Biochemist: How does the starting design sit on its target, a DNA-binding MarR family transcriptional regulator from Nocardioidaceae?

The target: MSPTGEQPAGVRVPVLVQQLSYELTRFSHLFAHRHGLHPTDVDALAHLHQAAMRHDAMTPSSLARSIDLSQPATTALLRRLEASGHVERRPDDADGRRQLLSLTDNAREVASTFFGPLAGALRDSLADLDDAEIAVVERWLAGASHAAGRLADELAGTEPADR

The 68-residue minibinder: SPSPETRAEIYDLMRKHIELFLRRLEEIINSSDDDGDDGDEEIEKRDEIRKLEENYKANMAFLAYLLQ

The two are predicted to dock like this:
């Protein structure tokens, strides 16, 4: 990007993270628009997809927290996604009082269309790096993601400042 | 403080975020049918706009911080 190298890494790396965040957000919004989905629909589907990949349970309450919507807004979202055939509910076999959310086969195909090309492009961007270089990238991204997540959790657990 | 070249990159990112925010906001506002018939749908729209605004403000605040 800058051939002179005058900018310090402590500023350049956060700028690059912001550039990546912008492009990921833009991709998500374009995908939602192309498929007639709200951006929050894509966000919900992404969280359900990630939960499925990690074998983590997802309930309506945990989804509402993950996508930062109120309970009524989440209810409206789930009604829409169920009606369009993207999400289904079932009782939790391990805890019979909970309802678990899952993606339908149709939604898994939509998620693959969204995540597959993106994952492929990100993987291809690593093609010229050796294993040691990839390990450094992985270590930093994991640490940065964890740190940002902890800060976000701390904000979510405190009351907003009075106006 | 960032070099002039890095400063220009940050301003460009700010412009891109403004354009993305305005486009998405317009899509949400213009997606309503004129019925206005479901209170849950209006609550969802309000929450979508709130979430969009908060994300935009956070990105802009971070970029502004990097300009210092």
């Amino acid at each position: 990007m800058s051939p002179t190298g005058e900018q310090p890494a402590g500023v350049r790396v956060p700028v690059l993270v912001q550039q990546l965040s912008y492009e990921l957000t833009r991709f998500s919004h374009l995908f939602a628009h192309r498929h007639g989905l709200h951006p929050t629909d894509v966000d919900a589907l992404a969280h359900l997809h990630q939960a499925a990949m990690r074998h983590d349970a997802m309930t309506p309450s945990s989804l509402a927290r993950s996508i930062d919507l109120s309970q009524p807004a989440t209810t409206a979202l789930l009604r829409r996604l169920e009606a369009s055939g993207h999400v289904e509910r079932r009782p939790d076999d391990a805890d019979g009082r909970r309802q678990l959310l899952s993606l339908t086969d149709n939604a898994r195909e939509v998620a693959s269309t969204f995540f597959g090309p993106l994952a492929g492009a990100l993987r291809d961007s690593l093609a010229d790096l050796d294993d040691a270089e990839i390990a450094v990238v992985e270590r930093w991204l994991a640490g940065a993601s964890h740190a940002a997540g902890r800060l976000a959790d701390e904000l979510a657990g405190t009351e907003p400042a009075d106006r | 403080s960032p070099s002039p070249e890095t400063r220009a990159e940050i301003y460009d990112l700010m412009r891109k975020h403004i354009e993305l925010f305005l486009r998405r906001l317009e899509e949400i506002i213009n997606s309503s049918d004129d019925d206005g018939d479901d209170g849950d749908e209006e609550i969802e729209k309000r929450d979508e706009i709130r979430k969009l605004e908060e994300n935009y403000k956070a990105n802009m605040a971070f970029l502004a911080y990097l300009l210092q």

Structural biologist: It lays two helices against the target. Helix 1 runs along target V15, Q19, Y22 and H29. Helix 2 starts near target R79 and R80, passes A73, T40 and D68, and ends at Q18 and P14. Every structure and binding effect here is computed rather than measured.

Biochemist: Call the best design so far the incumbent, with each mutant built on it and compared with it. What does K16F+D47N+E54K do?

Structural biologist: The modelled interface deteriorates sharply. In the start, binder K16 rests on target Y22, D47 hydrogen-bonds to target S70, and E54 lies near target D68. The mutant cannot be placed reliably, so its contacts offer no explanation, and no single swap can be blamed.

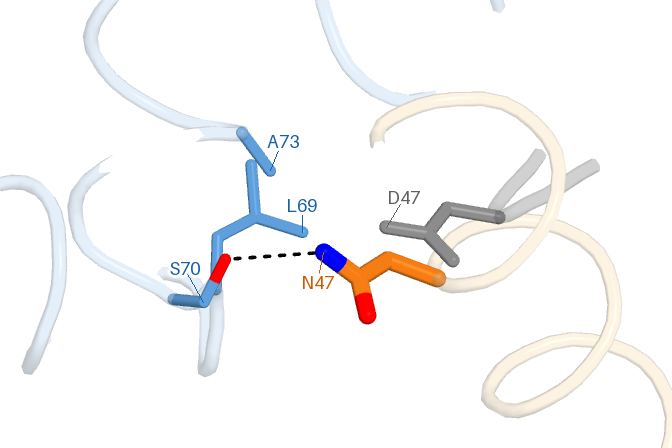
D47N near target L69, S70 and A73, with the old side chain gray, the new one orange and target residues blue. These views use one predicted model apiece and draw its polar contacts as dashes; the text counts only contacts that most of the models share.

Biochemist: What about H17Y+D47E?

Structural biologist: The modelled interface improves, making this the incumbent. Binder Y17 still lies against target Y22 and adds hydrogen bonds to Q18 and the Y22 backbone. The longer E47 gives up the bonds to target S70 but reaches L69, while binder K51 loses its salt bridge to target D43. The new bonds may outweigh those losses, though neither swap is tested alone.

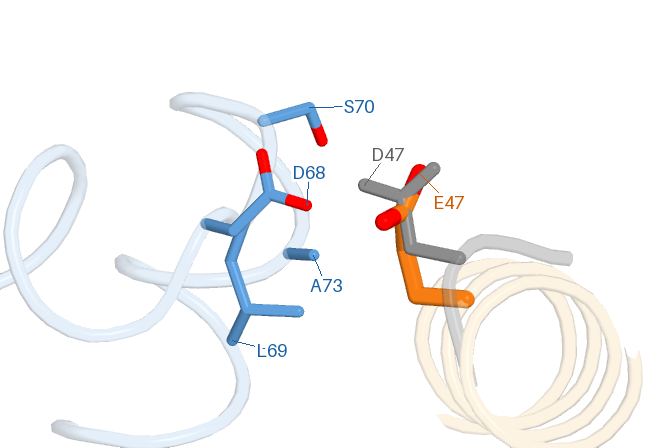
D47E beside target D68, L69, S70 and A73.

Biochemist: And R50H, in helix 2?

Structural biologist: The modelled interface holds about level, and the incumbent stays. Arginine makes a salt bridge and a backbone hydrogen bond with target D68, whereas histidine finds no lasting partner. That pairing seems dispensable, or shifts elsewhere compensate.

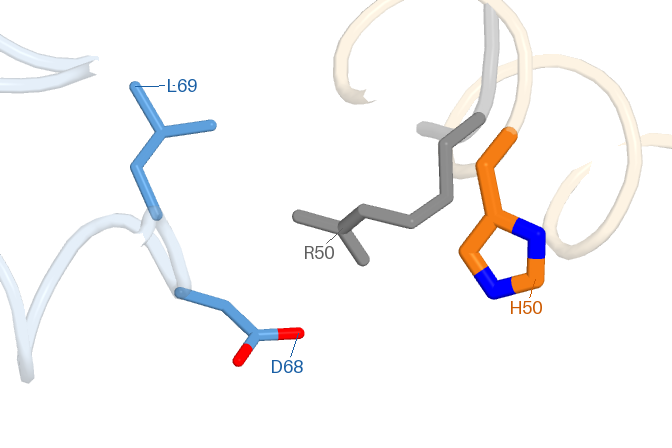
R50H beside target D68 and L69.

Biochemist: How does L13R+I43R fare?

Structural biologist: The modelled interface deteriorates badly. Binder L13 ordinarily nestles against target Q18, Q19 and Y22, and I43 against target P72 and A73. Long, charged side chains may fit one or both sites poorly, but the mutant's placement is too uncertain to tell.

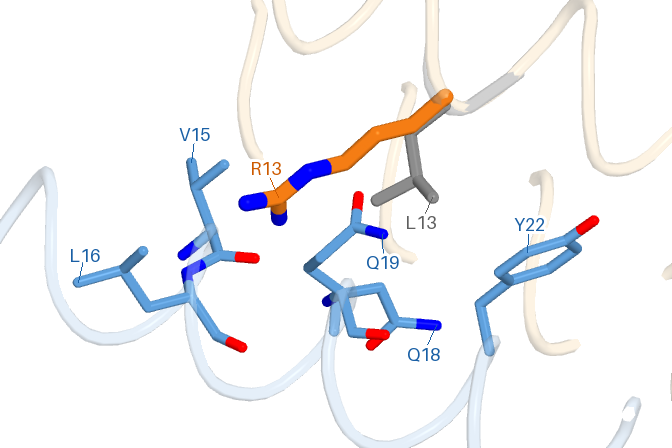
L13R, overlaid on the incumbent's pose, with target V15, L16, Q18, Q19 and Y22.

Biochemist: What happens with E44L?

Structural biologist: This swap improves the modelled interface and is carried forward. Glutamate touches target A76 and forms a salt bridge with R80. Leucine forfeits the bridge but covers target A73, A76 and L77, a nonpolar patch that probably suits a hydrocarbon better than a charge.

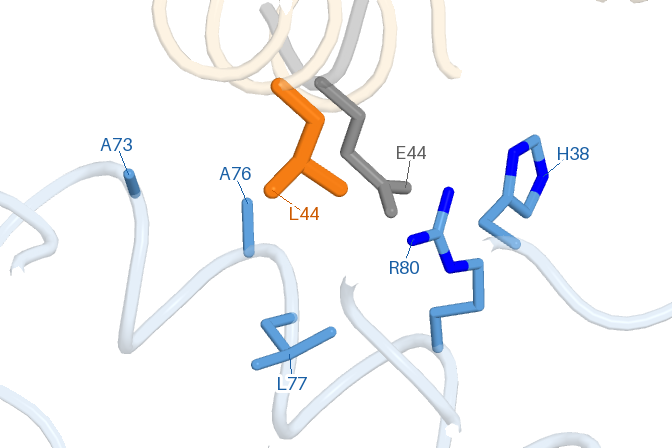
E44L among target H38, A73, A76, L77 and R80.

Biochemist: Over in helix 1, L20F?

Structural biologist: There is little change in the modelled interface, so leucine stays. The ring meets the same target residues, Y22, T25 and H29, while binder Y17 loses its hydrogen bond to the target's Y22 backbone. The extra bulk brings no new partner here.

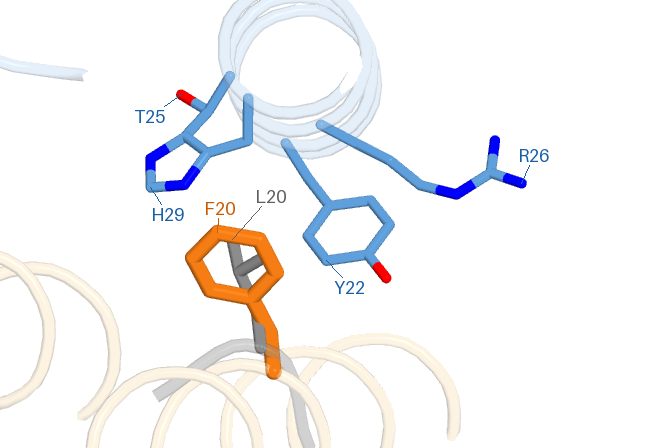
L20F beside target Y22, T25, R26 and H29.

Biochemist: What does L13A+F62W give?

Structural biologist: A large deterioration of the modelled interface. Alanine falls short of target Q18, Q19 and Y22, while tryptophan retains phenylalanine's contacts with target P14 and Q18. Losing the leucine looks the likelier cause, although the larger ring could contribute.

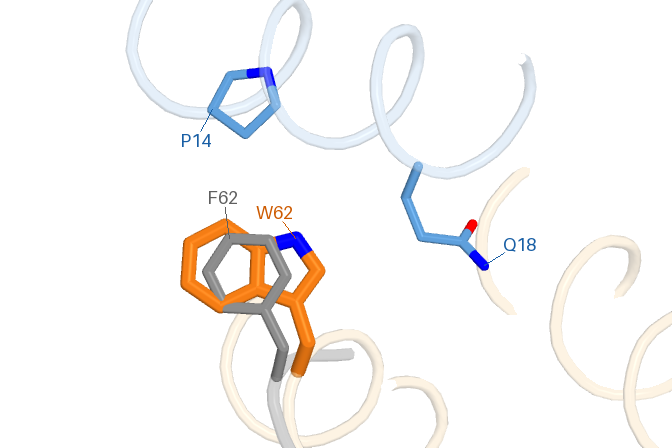
F62W beside target P14 and Q18.

Biochemist: And the charge reversal D40R?

Structural biologist: The modelled interface is much the same, and the swap is dropped. Aspartate pairs with target R79; arginine touches target T75 and brings a like charge near R79. Binder D38 takes over the salt bridge, which may cushion the change.

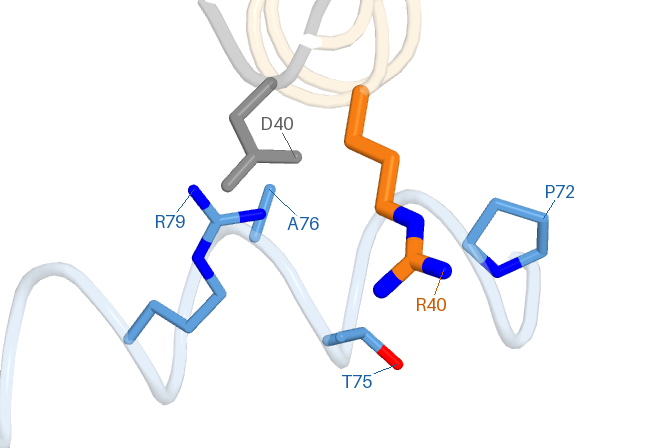
D40R near target P72, T75, A76 and R79.

Biochemist: How about Y17F+D40Y+L66I?

Structural biologist: The modelled interface hardly changes, leaving the incumbent in place. Without the hydroxyl, binder F17 loses its hydrogen bonds but still leans on target Y22. Y40 trades target R79 for P72 and T75, and I66 keeps target P14 and V15. New bonds from binder E47 to target S70 may offset the losses.

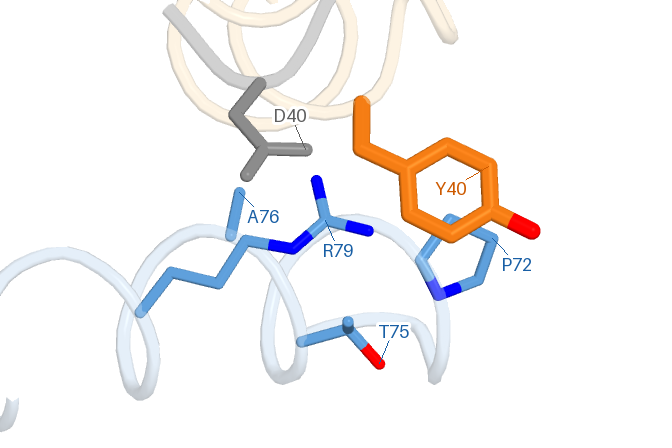
D40Y near target P72, T75, A76 and R79.

Biochemist: What comes of L20V+L44V+F62L?

Structural biologist: The modelled interface deteriorates steeply. Each side chain stays hydrophobic but shrinks: V20 no longer reaches target T25 and H29, V44 misses target L77, and L62 misses target P14. Reach appears to matter, though the cost cannot be divided among the swaps.

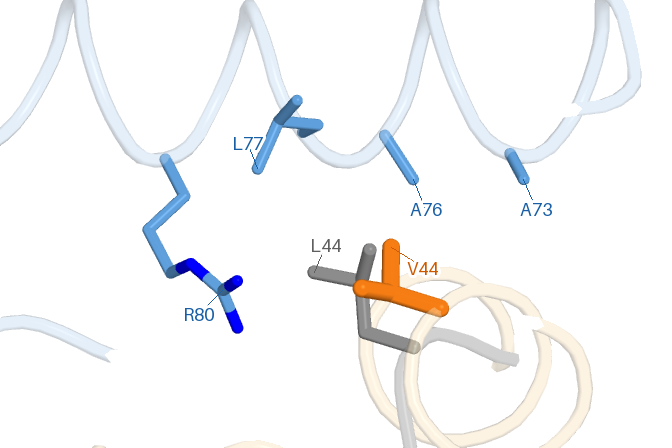
L44V beside target A73, A76, L77 and R80.

Biochemist: And E41H+I43T?

Structural biologist: They leave the modelled interface about where it is, and neither is kept. Binder position 41 only grazes the target either way. Threonine, branched like isoleucine, preserves the contact with target A73 and adds P72, which may explain the tolerance.

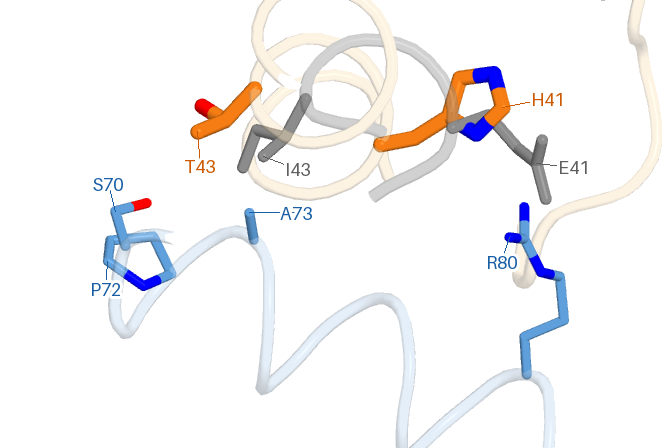
I43T and E41H with target S70, P72, A73 and R80.

Biochemist: What about Y17F+D40L+E54R?

Structural biologist: Again the modelled interface is essentially unchanged, and the incumbent stands. Binder R54 replaces a like-charge encounter with a salt bridge to target D68. Meanwhile F17 lacks tyrosine's hydrogen bonds, and L40 leaves target R79 for P72 and T75. The effects may cancel, or each may be small.

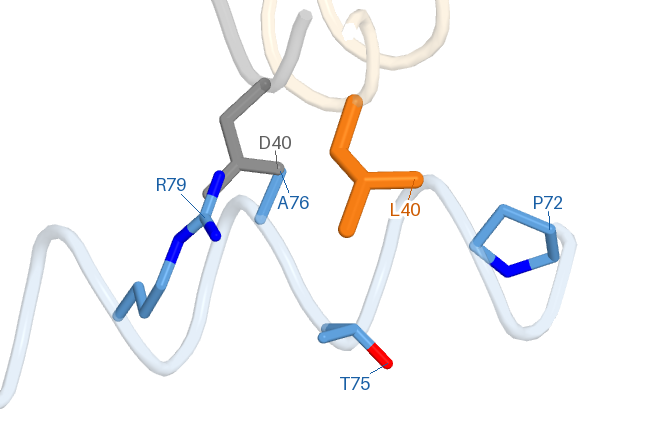
D40L near target P72, T75, A76 and R79.

Biochemist: How does Y17R+L20F+R24Q turn out?

Structural biologist: The modelled interface improves, and all three swaps enter the incumbent. Binder F20 spans target Y22, T25, H29 and now R26. R17 lies on target Y22 without tyrosine's backbone bonds, and Q24 keeps target H29 but releases P39. Binder E48 and N59 gain hydrogen bonds to target T40 and Q18, respectively. Since L20F alone is neutral, the gain seems to need at least one of its companions.

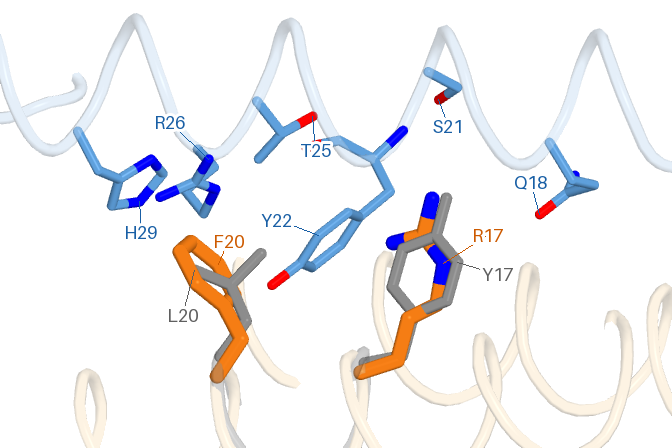
L20F and Y17R with target Q18, S21, Y22, T25, R26 and H29.

Biochemist: Near the binder's N-terminus, P2Y?

Structural biologist: It makes little difference to the modelled interface, so proline remains. Proline just brushes target V11, while tyrosine bonds to that residue's backbone and touches both it and V15. Binder E41 loses a salt bridge to target R80, but the contacts do not clearly explain the tie.

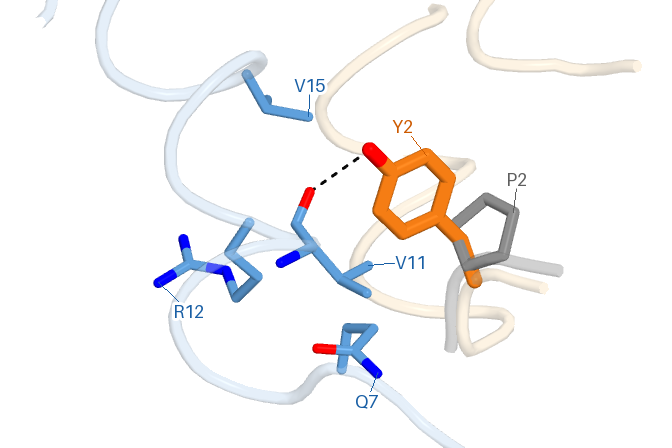
P2Y near target Q7, V11, R12 and V15.

Biochemist: What does E48F do?

Structural biologist: With that one swap, the modelled interface deteriorates severely. Glutamate hydrogen-bonds to both the side chain and backbone of target T40, which phenylalanine cannot do. No trustworthy arrangement emerges for the mutant, suggesting that this polar contact helps position helix 2, or that the ring does not fit.

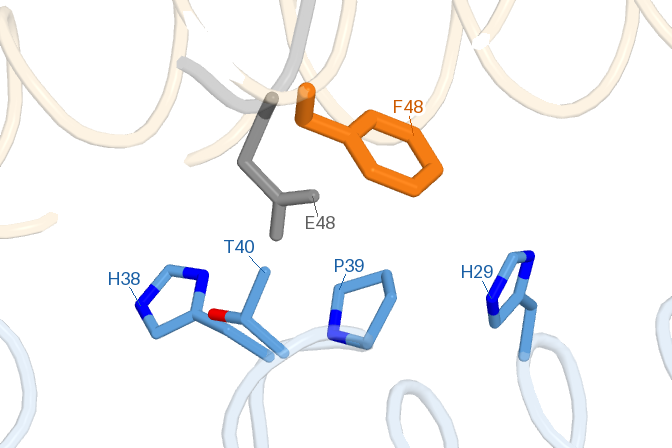
E48F near target H29, H38, P39 and T40.

Biochemist: And E9F+I43A?

Structural biologist: The modelled interface deteriorates. Binder position 9 exchanges a salt bridge with target R12 for ring contacts with V15 and Q19. A43 touches target P72 instead of A73, and binder E48 loses its bond to the target's T40 backbone. The added packing apparently fails to repay these losses.

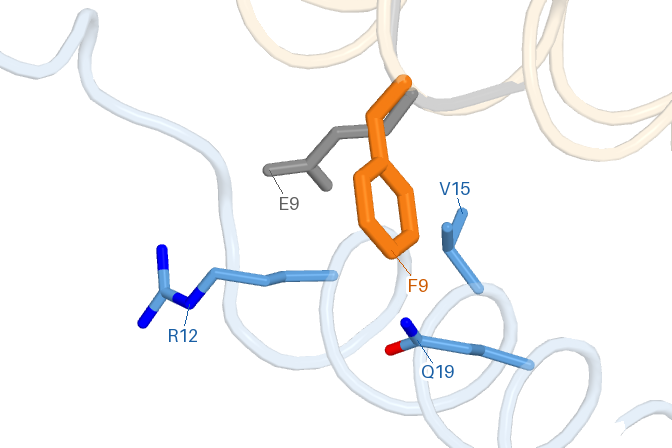
E9F beside target R12, V15 and Q19.

Biochemist: How about K16M+L66V?

Structural biologist: Here too the modelled interface deteriorates. Methionine rests on target Y22 as lysine does, but valine gives up leucine's packing against target P14 and V15, merely skimming V11 and V15. The shorter side chain at 66 is the more plausible cause, though it is not isolated.

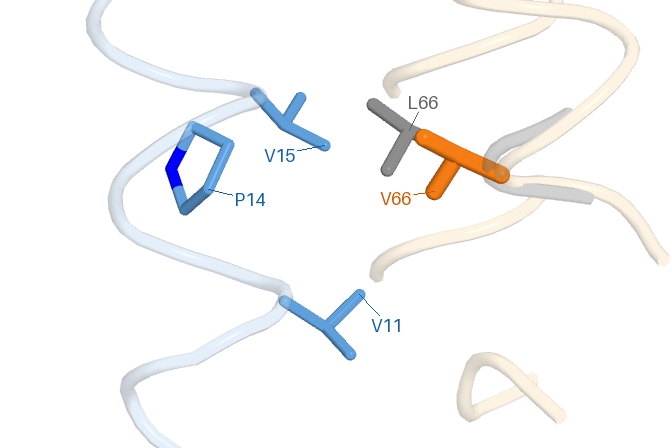
L66V near target V11, P14 and V15.

Biochemist: What happens with I43V?

Structural biologist: The modelled interface stays roughly even, and isoleucine is retained. Valine still reaches target A73, so the extra carbon seems to add little.

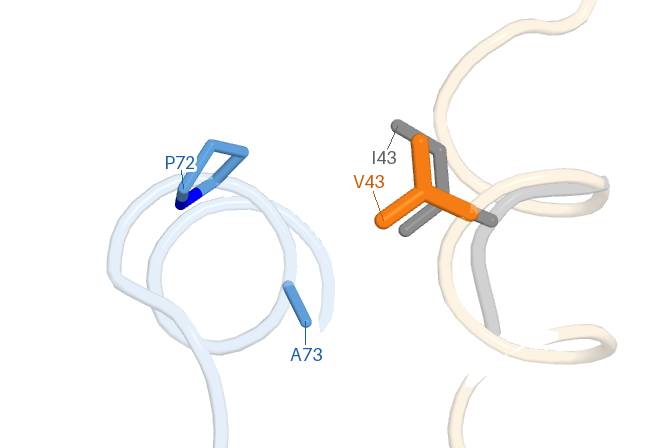
I43V beside target P72 and A73.

Biochemist: Which design comes out best overall?

Structural biologist: The incumbent carrying H17R+L20F+R24Q+E44L+D47E relative to the start. Its modelled interface is greatly improved and confidently predicted.

Its sequence: SPSPETRAEIYDLMRKRIEFFLRQLEEIINSSDDDGDDGDEEILKREEIRKLEENYKANMAFLAYLLQ

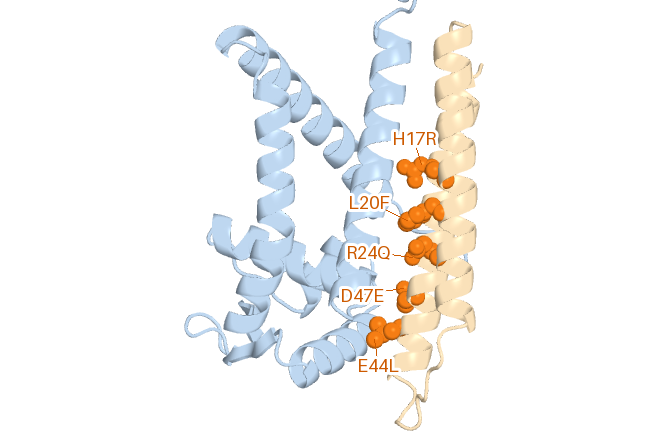
The final complex, with the target pale blue, the binder pale orange and side chains that differ from the start as orange spheres.

Biochemist: So what does this target want from a binder?

Structural biologist: The predictions favor hydrophobic side chains with enough reach: binder L13 against target Q18, Q19 and Y22; F20, accompanied by R17 and Q24, along the target helix from Y22 to H29; L44 on target A76 and L77; and F62 and L66 around target P14. They also favor a hydrogen-bond acceptor, binder E48, facing target T40. Single swaps support the choices at 44 and 48, while the rest are inferred from combinations.

Binder positions 40 and 50 tolerate losing their salt bridges, and 43 accepts smaller branched residues. Avoid phenylalanine at 48, and be wary of alanine or arginine at 13 and of shortening the side chains at 20, 44, 62 or 66.